Designing a minibinder against a DUF2911 domain-containing protein

A phenylalanine on a loop, next to a histidine, marks the binding site on this DUF2911 domain-containing protein from Gemmatimonadota. Neighboring loops supply arginines, a lysine and aspartates. Nothing here comes from experiment: structures and binding effects alike are computational predictions.

Target sequence: MAVKTAFLIGCLAIGATGWASAQAVRKSQHGSVAQRIADTDVTIVYNRPVARGRELFGPTVPYGKEWDPGADDATTIAFSTDVSFGSVHLPAGKYSVWVVPMERGPWTFVLSTAAEVFHTPYPRGKDALRIPVTPQRGPHMETLAFYFPVVDGDSAVLSLHWGTTVLSIPIKAGSAPR

Starting minibinder sequence: MIDLTEEELEIIYEIKELIVEIIEENKDLSPEDREKLKELFNILMSIAYQATKGKVPERIYQLHEDYFGYY

In silico complex, binder last:
């Protein structure tokens, strides 16, 4: 018994040239990063805040509270396979990304299984990962950025960079031992 | 897990619009009261985002950006 599938190609744009500019440009525009690490695909999707001359950590991003490094929809990171963060195993899947900035001492990098959330408040009770990360100084990054400055073999470093603050998070493709 | 009907979602959006009207009609709100309204708006946004699986209407994102700042 054959079933015919009809695909509707409704791509006729009536007055096609006039509508594209009606919507205001968002102050934190959408971006993404994709990186292969050995057999693992990593995808980060976020809306990118702009410093705009503000003092960032403390006044704009309070210390001691979970903060989504992004805007509007929470930043997500997806892994096509299991990965490790140091000795900590993380299953393949999609997670929302959070950071706890601290005035003194290490910050915390946080992944939550509540991937489809607004950037505030933090979705309590869904933690998948909490690891310490010591912030480093770098050149001013005006628009918040995720990037991979090191990818070699099954290992990489994920950087989160905004203003003069850089967090570096080691990632290894593959599962932790049982 | 939040499961809302279309009617319940529209009530959430109407409350957000009312918060904006309060701000517009009350020029002398204290910074503390503005922060409370921002917190309420953000809680309602989180509920709507969860219930719609991230498909909140563009007008509601724009209200947030216009009245409560941005990152």
């Amino acid at each position: 018994m054959a079933v015919k599938t009809a695909f509707l190609i409704g791509c006729l744009a009536i007055g096609a040239t006039g509508w594209a500019s009606a919507q205001a440009v968002r102050k934190s525009q959408h971006g993404s990063v994709a990186q292969r690490i050995a057999d693992t695909d990593v995808t980060i999707v976020y809306n990118r805040p702009v410093a705009r001359g503000r003092e960032l950590f403390g006044p704009t991003v309070p210390y001691g509270k979970e903060w989504d490094p992004g805007a509007d929809d929470a930043t997500t990171i997806a892994f096509s396979t299991d990965v490790s963060f140091g000795s900590v195993h993380l299953p393949a899947g999609k997670y929302s990304v959070w950071v706890v900035p601290m005035e003194r001492g290490p910050w915390t990098f946080v992944l939550s299984t509540a991937a489809e959330v607004f950037h505030t408040p933090y979705p309590r009770g869904k933690d998948a990962l909490r690891i310490p990360v010591t912030p480093q100084r770098g050149p001013h990054m005006e628009t918040l950025a995720f990037y991979f400055p090191v990818v070699d073999g099954d290992s990489a470093v994920l950087s989160l960079h905004w203003g003069t603050t850089v967090l570096s998070i080691p990632i290894k493709a593959g599962s932790a031992p049982r | 897990m939040i499961d809302l009907t279309e009617e319940e979602l529209e009530i959430i959006y109407e409350i957000k619009e009312l918060i904006v009207e309060i701000i517009e009609e009350n020029k002398d709100l204290s910074p503390e009261d503005r922060e409370k309204l921002k917190e309420l708006f953000n809680i309602l946004m989180s509920i709507a985002y969860q219930a719609t699986k991230g498909k909140v209407p563009e007008r509601i994102y724009q209200l947030h950006e216009d009245y409560f700042g941005y990152y």

The 71-residue binder faces the site with its second and third helices and its C-terminal tail. All mutations are in the binder. Each mutant is made from, and compared with, the parent sequence, meaning the best design so far.

1. In the binder's tail, Tyr70 grazes target Lys27 and Arg54, while Tyr71 rests on target Pro49 and hydrogen-bonds through its backbone to Ser28. What does Y70K+Y71H do?

It is predicted to impair binding, and the parent sequence stays. No reliable bound structure emerges. The tail may need its tyrosine rings, or the new lysine may be repelled by this basic patch.

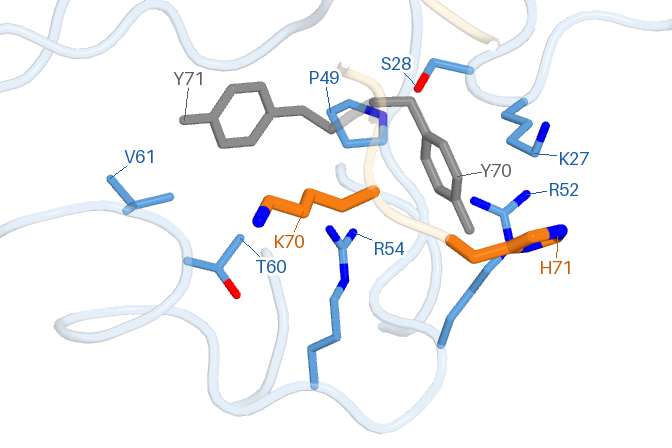
Y70K+Y71H laid onto the parent's pose near target Lys27, Ser28, Pro49 and Arg54, with old side chains gray, new ones orange and target residues blue. Each close-up shows one of several predicted models, with close polar atoms joined by dashes; only those that persist from model to model count as bonds in the text.

2. On helix 3, Glu58 forms a salt bridge with target Arg26, and Glu65 lies against target Arg26 and Lys27. How does E58Q+E65Y+Y71D, which also replaces the terminal tyrosine, fare?

The modelled interaction gets weaker, so the mutant is dropped. Its placement is uncertain. Removing acids that face basic residues is a plausible cause, as is losing the ring at 71.

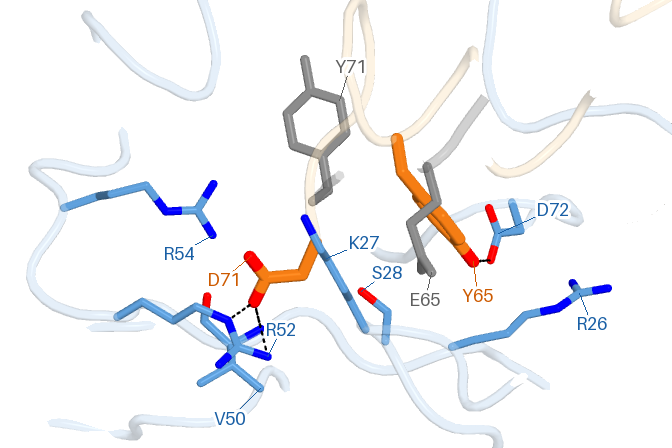
E65Y and Y71D near target Arg26, Lys27, Ser28 and Arg52.

3. Ile12 in helix 1 has no lasting target contact, and Gln62 in helix 3 only brushes target Ala24 and Arg26. What follows from I12V+Q62I?

The pair is predicted to improve binding and becomes the parent sequence. Ile62 packs against target Arg26, as does Glu58, and His64 gains a hydrogen bond to target His119, although Tyr71 loses its bond to Ser28. Isoleucine probably suits the hydrocarbon stem of the arginine, but Val12 may also contribute.

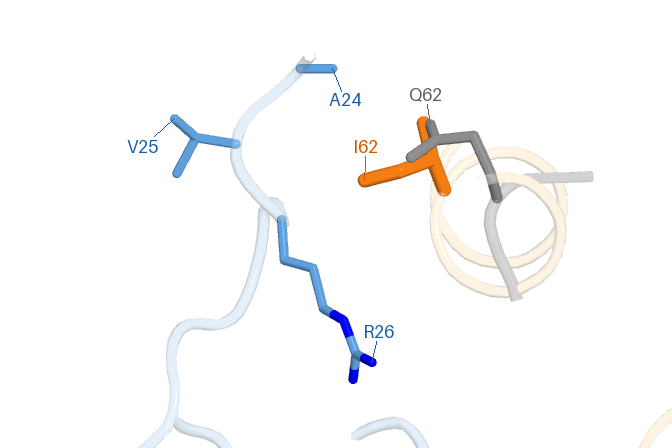
Q62I beside target Ala24, Val25 and Arg26.

4. Glu58 pairs with target Arg26, and Tyr70 now leans on target Thr60. What is the effect of E58R+Y70V?

The predicted effect is negative, and neither mutation is kept. The mutant cannot be positioned with confidence. Arginine at 58 would replace attraction to Arg26 with repulsion, while valine offers less surface than tyrosine.

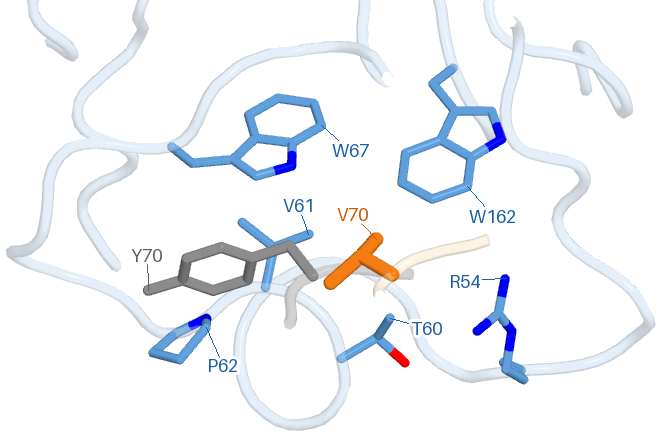
Y70V near target Arg54, Thr60, Val61 and Trp67.

5. Met45 in helix 2 touches target Phe118, and Asp66 in helix 3 makes a salt bridge with target Lys27. How does M45F+D66K compare?

It is a far poorer predicted binder and is discarded. No dependable complex is obtained. Lys66 would confront another lysine, and a rigid ring at 45 may fit Phe118 less well than flexible methionine.

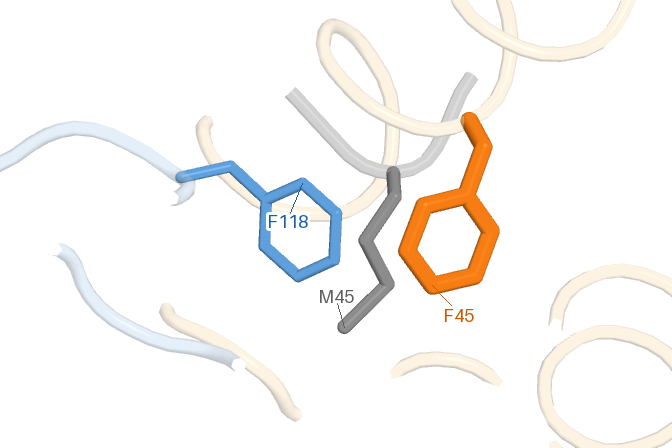
M45F next to target Phe118.

6. Glu10 makes no steady target contact. Tyr49 in helix 2 covers target Asp73, Glu116, Val117 and Phe118, while His64 touches target Phe118 and bonds to His119. What happens with E10Q+Y49F+H64N?

This combination is predicted to be damaging, leaving the parent sequence in place. Phe49 keeps the same neighbors, but Asn64 loses its hold, the binder shifts, and Tyr61 parts from target Asp73. Those losses may account for the decline.

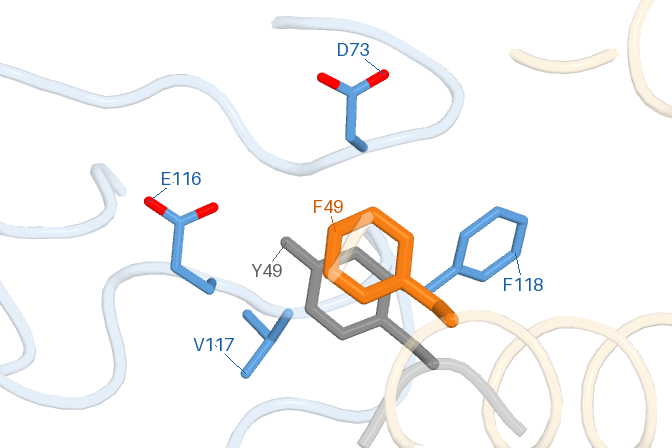
Y49F against target Asp73, Glu116, Val117 and Phe118.

7. Neither Ile23 in helix 1 nor Ile60 in helix 3 steadily touches the target, whereas His64 meets target Phe118 and His119. What about I23V+I60F+H64N?

The modelled interaction gets stronger, and all three mutations are carried forward. Asn64 only skims target Lys27, but the binder settles differently, bringing Ser46 against target Phe118 and Ile62 against target Val25. Val23 and Phe60 may act through the packing of the helices. H64N also appeared in the previous mutant, so losing the histidine does not itself decide the outcome.

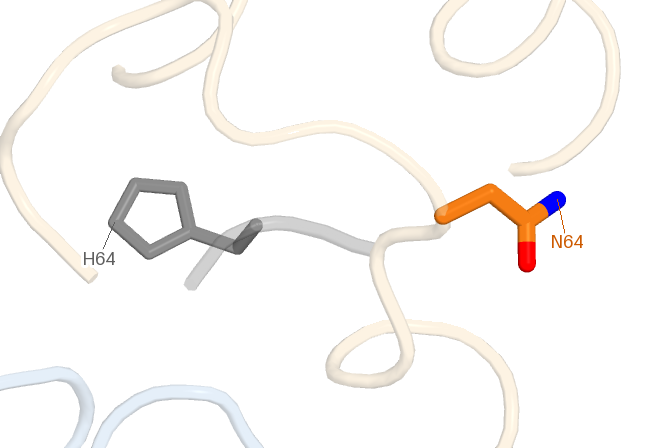
H64N with the old binder laid onto the new pose, and no target residue close enough to be drawn.

8. Binder residues Glu24 and Leu40 lack steady target contacts, while Tyr49 now also hydrogen-bonds to the backbone of target Val117. What does E24I+L40A+Y49F bring?

It is predicted to impair binding and is set aside. Phe49 preserves the packing but cannot make that hydrogen bond, and Ser46 and Ile62 both loosen from the target. Shrinking Leu40 might unsettle helix 2, though the mutations cannot be judged separately.

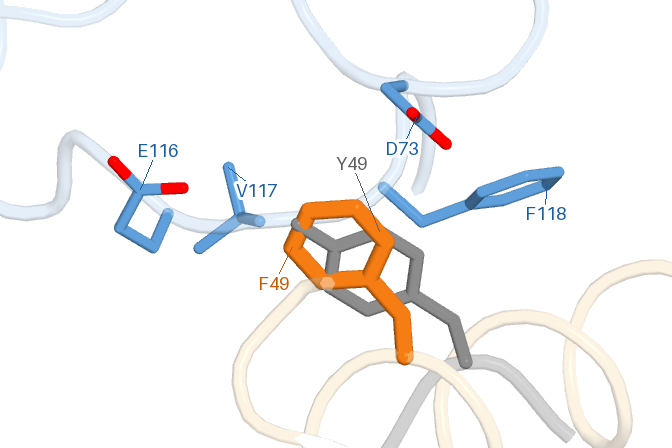
Y49F beside target Asp73, Glu116, Val117 and Phe118.

9. Tyr61 in helix 3 packs against target Arg26 and Asp72 and hydrogen-bonds to Asp73, which Tyr49 also touches. How does Y49F+Y61D fare?

The predicted effect is strongly negative, so the parent sequence stands. No trustworthy binding position is found. Asp61 is the likelier culprit, since it removes a ring and puts negative charge beside the target's aspartates.

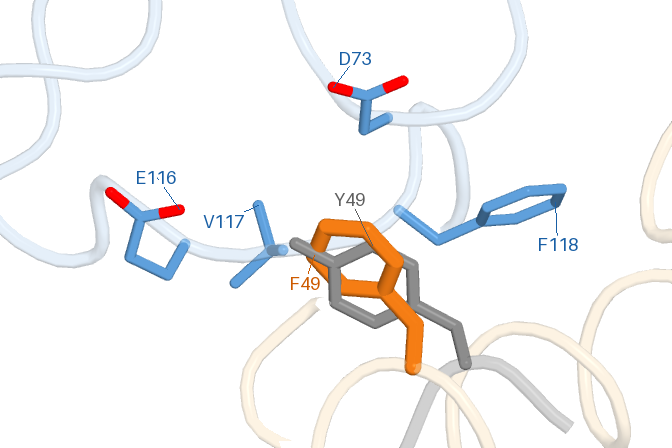
Y49F with target Asp73, Glu116, Val117 and Phe118.

10. The binder's Glu17, in helix 1, and its Lys27, in a loop, make no steady target contact, and Tyr49 still bonds to target Val117. What comes of E17D+K27P+Y49F?

This mutant is a better predicted binder and becomes the parent sequence. Phe49 retains the packing. The binder shifts so that Tyr61 reaches target Phe118, giving up its bond to Asp73, and Glu65 bonds to the backbone of target Lys27. Proline may stiffen the binder's loop. Y49F also occurred in poorer mutants, so the hydroxyl seems dispensable without its removal being a clear benefit.

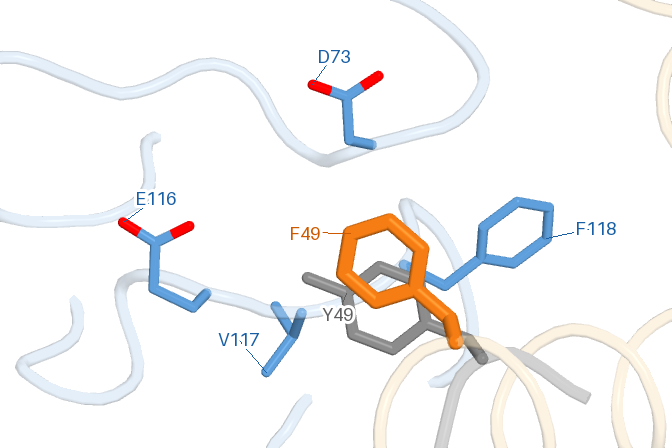
Y49F facing target Asp73, Glu116, Val117 and Phe118.

11. Phe49 covers the target's Phe118 loop, and Asn64 just reaches it. Tyr70 packs against target Lys27, Arg52 and Arg54, with a backbone hydrogen bond to Arg54. What does F49Y+N64D+Y70F do?

The modelled interaction gets much weaker, and the mutant is rejected. Tyr49 packs as before and Asp64 grazes target Lys27, but the binder moves, Phe70 disengages and Tyr61 leaves Phe118. Tyr70's hydroxyl may help seat it among basic side chains, although the new charge at 64 could also be responsible.

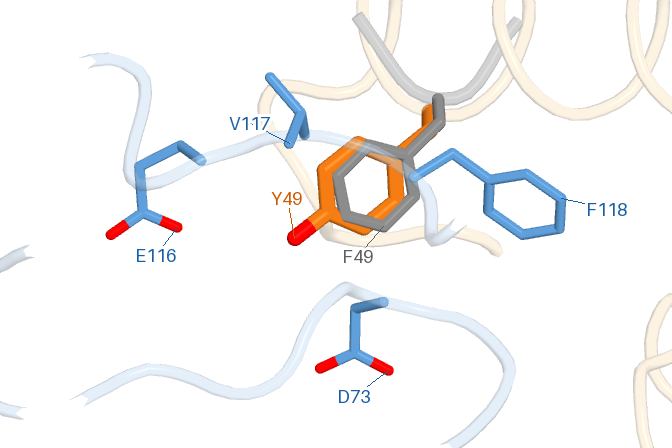
F49Y against target Asp73, Glu116, Val117 and Phe118.

12. Asn42 in helix 2 touches target Thr120, and Glu65 meets target Arg26 and Lys27. Tyr71 nestles among target Pro49, Thr60, Val61, Trp67 and His119. How does N42H+E65K+Y71T compare?

It is predicted to be highly damaging and is not kept. The bound arrangement is unresolved. Threonine probably cannot fill Tyr71's pocket, and Lys65 would face positive charges.

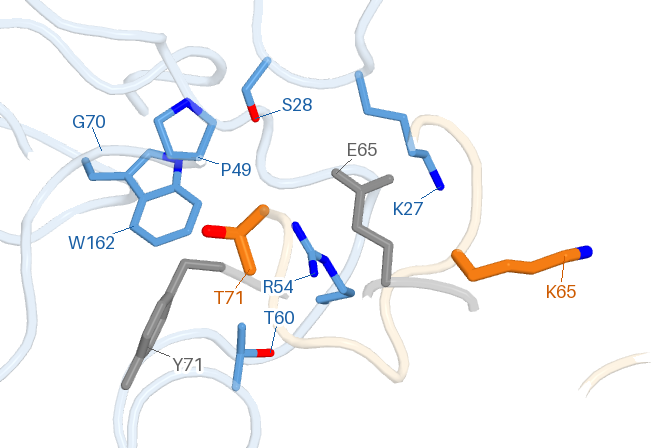
E65K and Y71T near target Lys27, Ser28, Pro49 and Arg54.

13. Phe49 and Tyr61 both touch target Phe118, while Glu58 pairs with target Arg26. What is expected of F49P+E58I+Y61M?

Binding is predicted to be severely impaired, so the parent sequence remains. No convincing complex forms in the model. Both rings and the salt bridge are removed together, and proline is likely to distort helix 2.

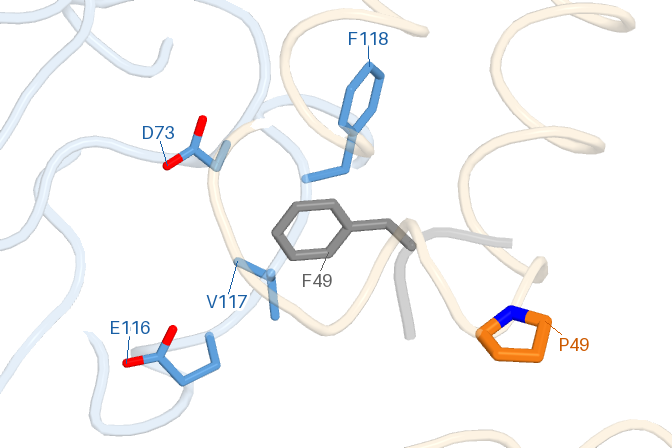
F49P laid onto the parent's pose beside target Asp73, Glu116, Val117 and Phe118.

14. Ile15 and Val20 lie in helix 1, with no lasting target contact. What is the effect of I15L+V20A?

The pair is predicted to be advantageous and passes into the parent sequence. Neither new residue engages the target, yet Tyr61 regains its hydrogen bond to target Asp73, and Tyr71's backbone gains one to target Arg54. Leucine and alanine favor helices more than the beta-branched residues they replace, so a steadier fold may be the reason.

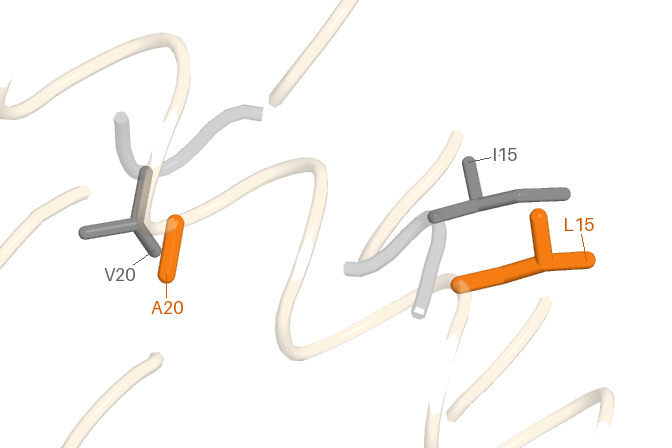
I15L+V20A, with no target residue close enough to be drawn.

15. Tyr61 spans target Arg26, Asp72, Asp73 and Phe118, Glu65 bonds to the backbone of target Lys27, and Tyr71 occupies the pocket by target Trp67. What follows from Y61A+E65D+Y71H?

The result is a much poorer predicted binder, which is dropped. Its position cannot be assigned reliably. Every replacement is smaller, suggesting lost packing and reach.

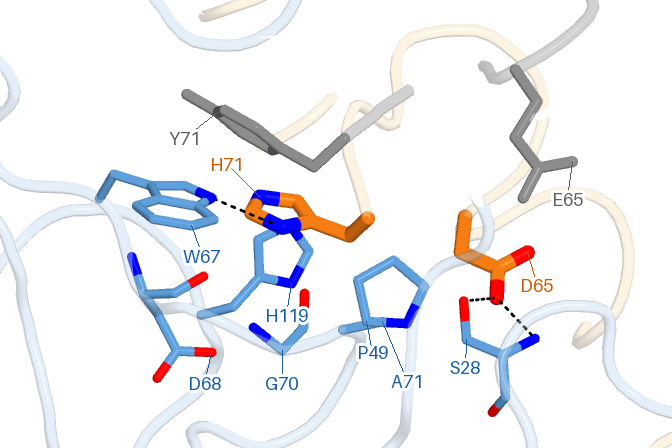
E65D and Y71H near target Ser28, Pro49, Trp67 and His119.

16. Ser46 in helix 2 lightly touches target Phe118, Thr120 and Pro121, while Phe49 and Tyr61 press on Phe118. What happens with S46D+F49V+Y61L?

The predicted effect is sharply negative, and the parent sequence is retained. No credible bound structure results. Hydrophobic side chains may be insufficient without flat rings, though Asp46 also brings charge to a largely nonpolar spot.

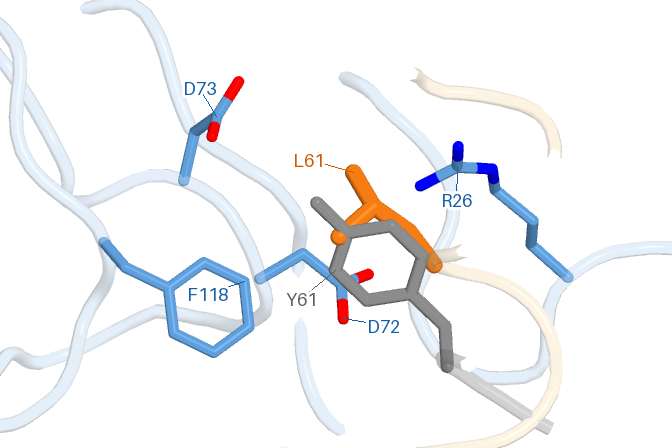
Y61L among target Arg26, Asp72, Asp73 and Phe118.

17. Phe49 lies across target Asp73, Glu116, Val117 and Phe118, and Tyr71 fills its pocket while its backbone bonds to target Ser28 and Arg54. How does F49H+Y71S fare?

The modelled interaction gets far weaker, and both mutations are discarded. His49 hydrogen-bonds to Asp73 and still packs against Val117 and Phe118. Ser71, however, makes only glancing contacts, and Tyr70 slips off Arg54. The loosened tail is the likelier explanation.

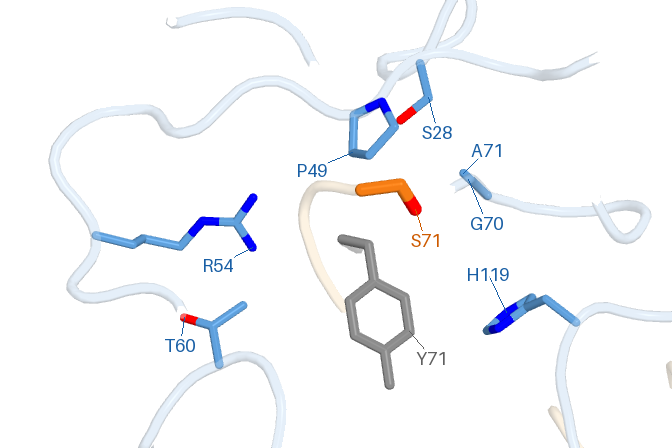
Y71S near target Ser28, Pro49, Arg54, Thr60 and His119.

18. Glu58 makes its salt bridge with target Arg26, and Glu65 reaches target Arg26 and Lys27 while lying close to Asp72. What does E58N+E65D do?

It is predicted to impair binding greatly, and the parent sequence is unchanged. The model gives no secure placement. Asn58 lacks the charge for a salt bridge, and Asp65 may be too short to preserve the contacts of glutamate.

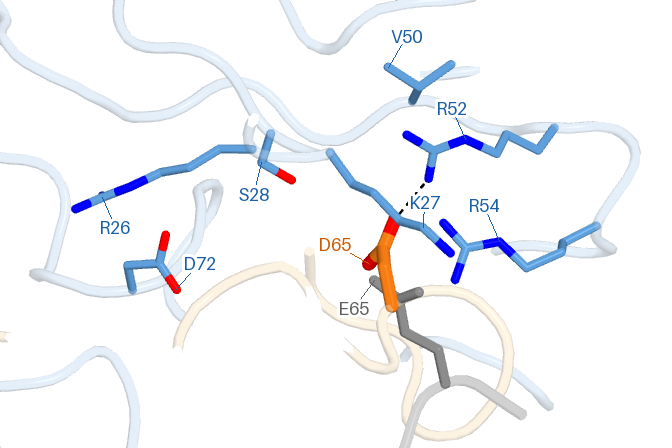
E65D near target Arg26, Lys27, Ser28 and Asp72.

The best design overall is mutant 14, a far better predicted binder than the starting sequence, with a confidently modelled interface. It carries I12V+I15L+E17D+V20A+I23V+K27P+Y49F+I60F+Q62I+H64N.

Final sequence: MIDLTEEELEIVYELKDLIAEIVEENPDLSPEDREKLKELFNILMSIAFQATKGKVPERFYILNEDYFGYY

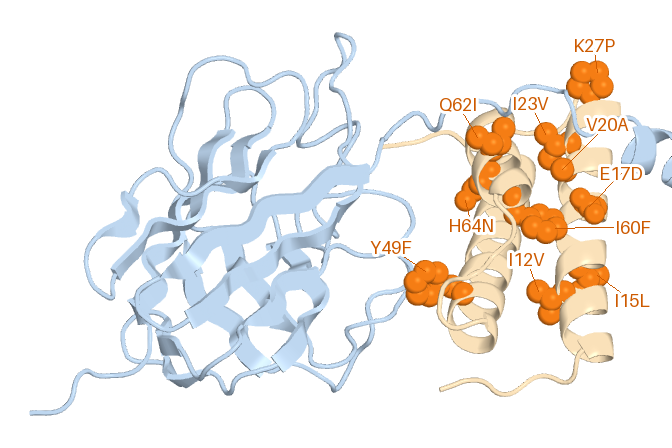
The final complex, with the target pale blue, the binder pale orange and side chains that differ from the start shown as orange spheres.

What does this target want? Around its Phe118, the predictions favor aromatic binder residues: phenylalanine or tyrosine at 49, and tyrosine at 61, which can also bond to target Asp73. Met45 and Asn42 extend this face. Along target Arg26 and Lys27, they favor glutamates at 58 and 65, with hydrophobic isoleucine at 62. In the tail, they favor Tyr70 against the target's basic residues and Tyr71 in the pocket lined by target Pro49, Val61 and Trp67. Away from the interface, helix-friendly substitutions in helix 1 may also help.

The predictions disfavor positive charge at binder positions 58, 65, 66 and 70, neutralizing or shortening the glutamates, proline at 49, and smaller side chains at 49, 61, 70 and 71. Because mutations always came in groups, these preferences are inferences rather than isolated effects.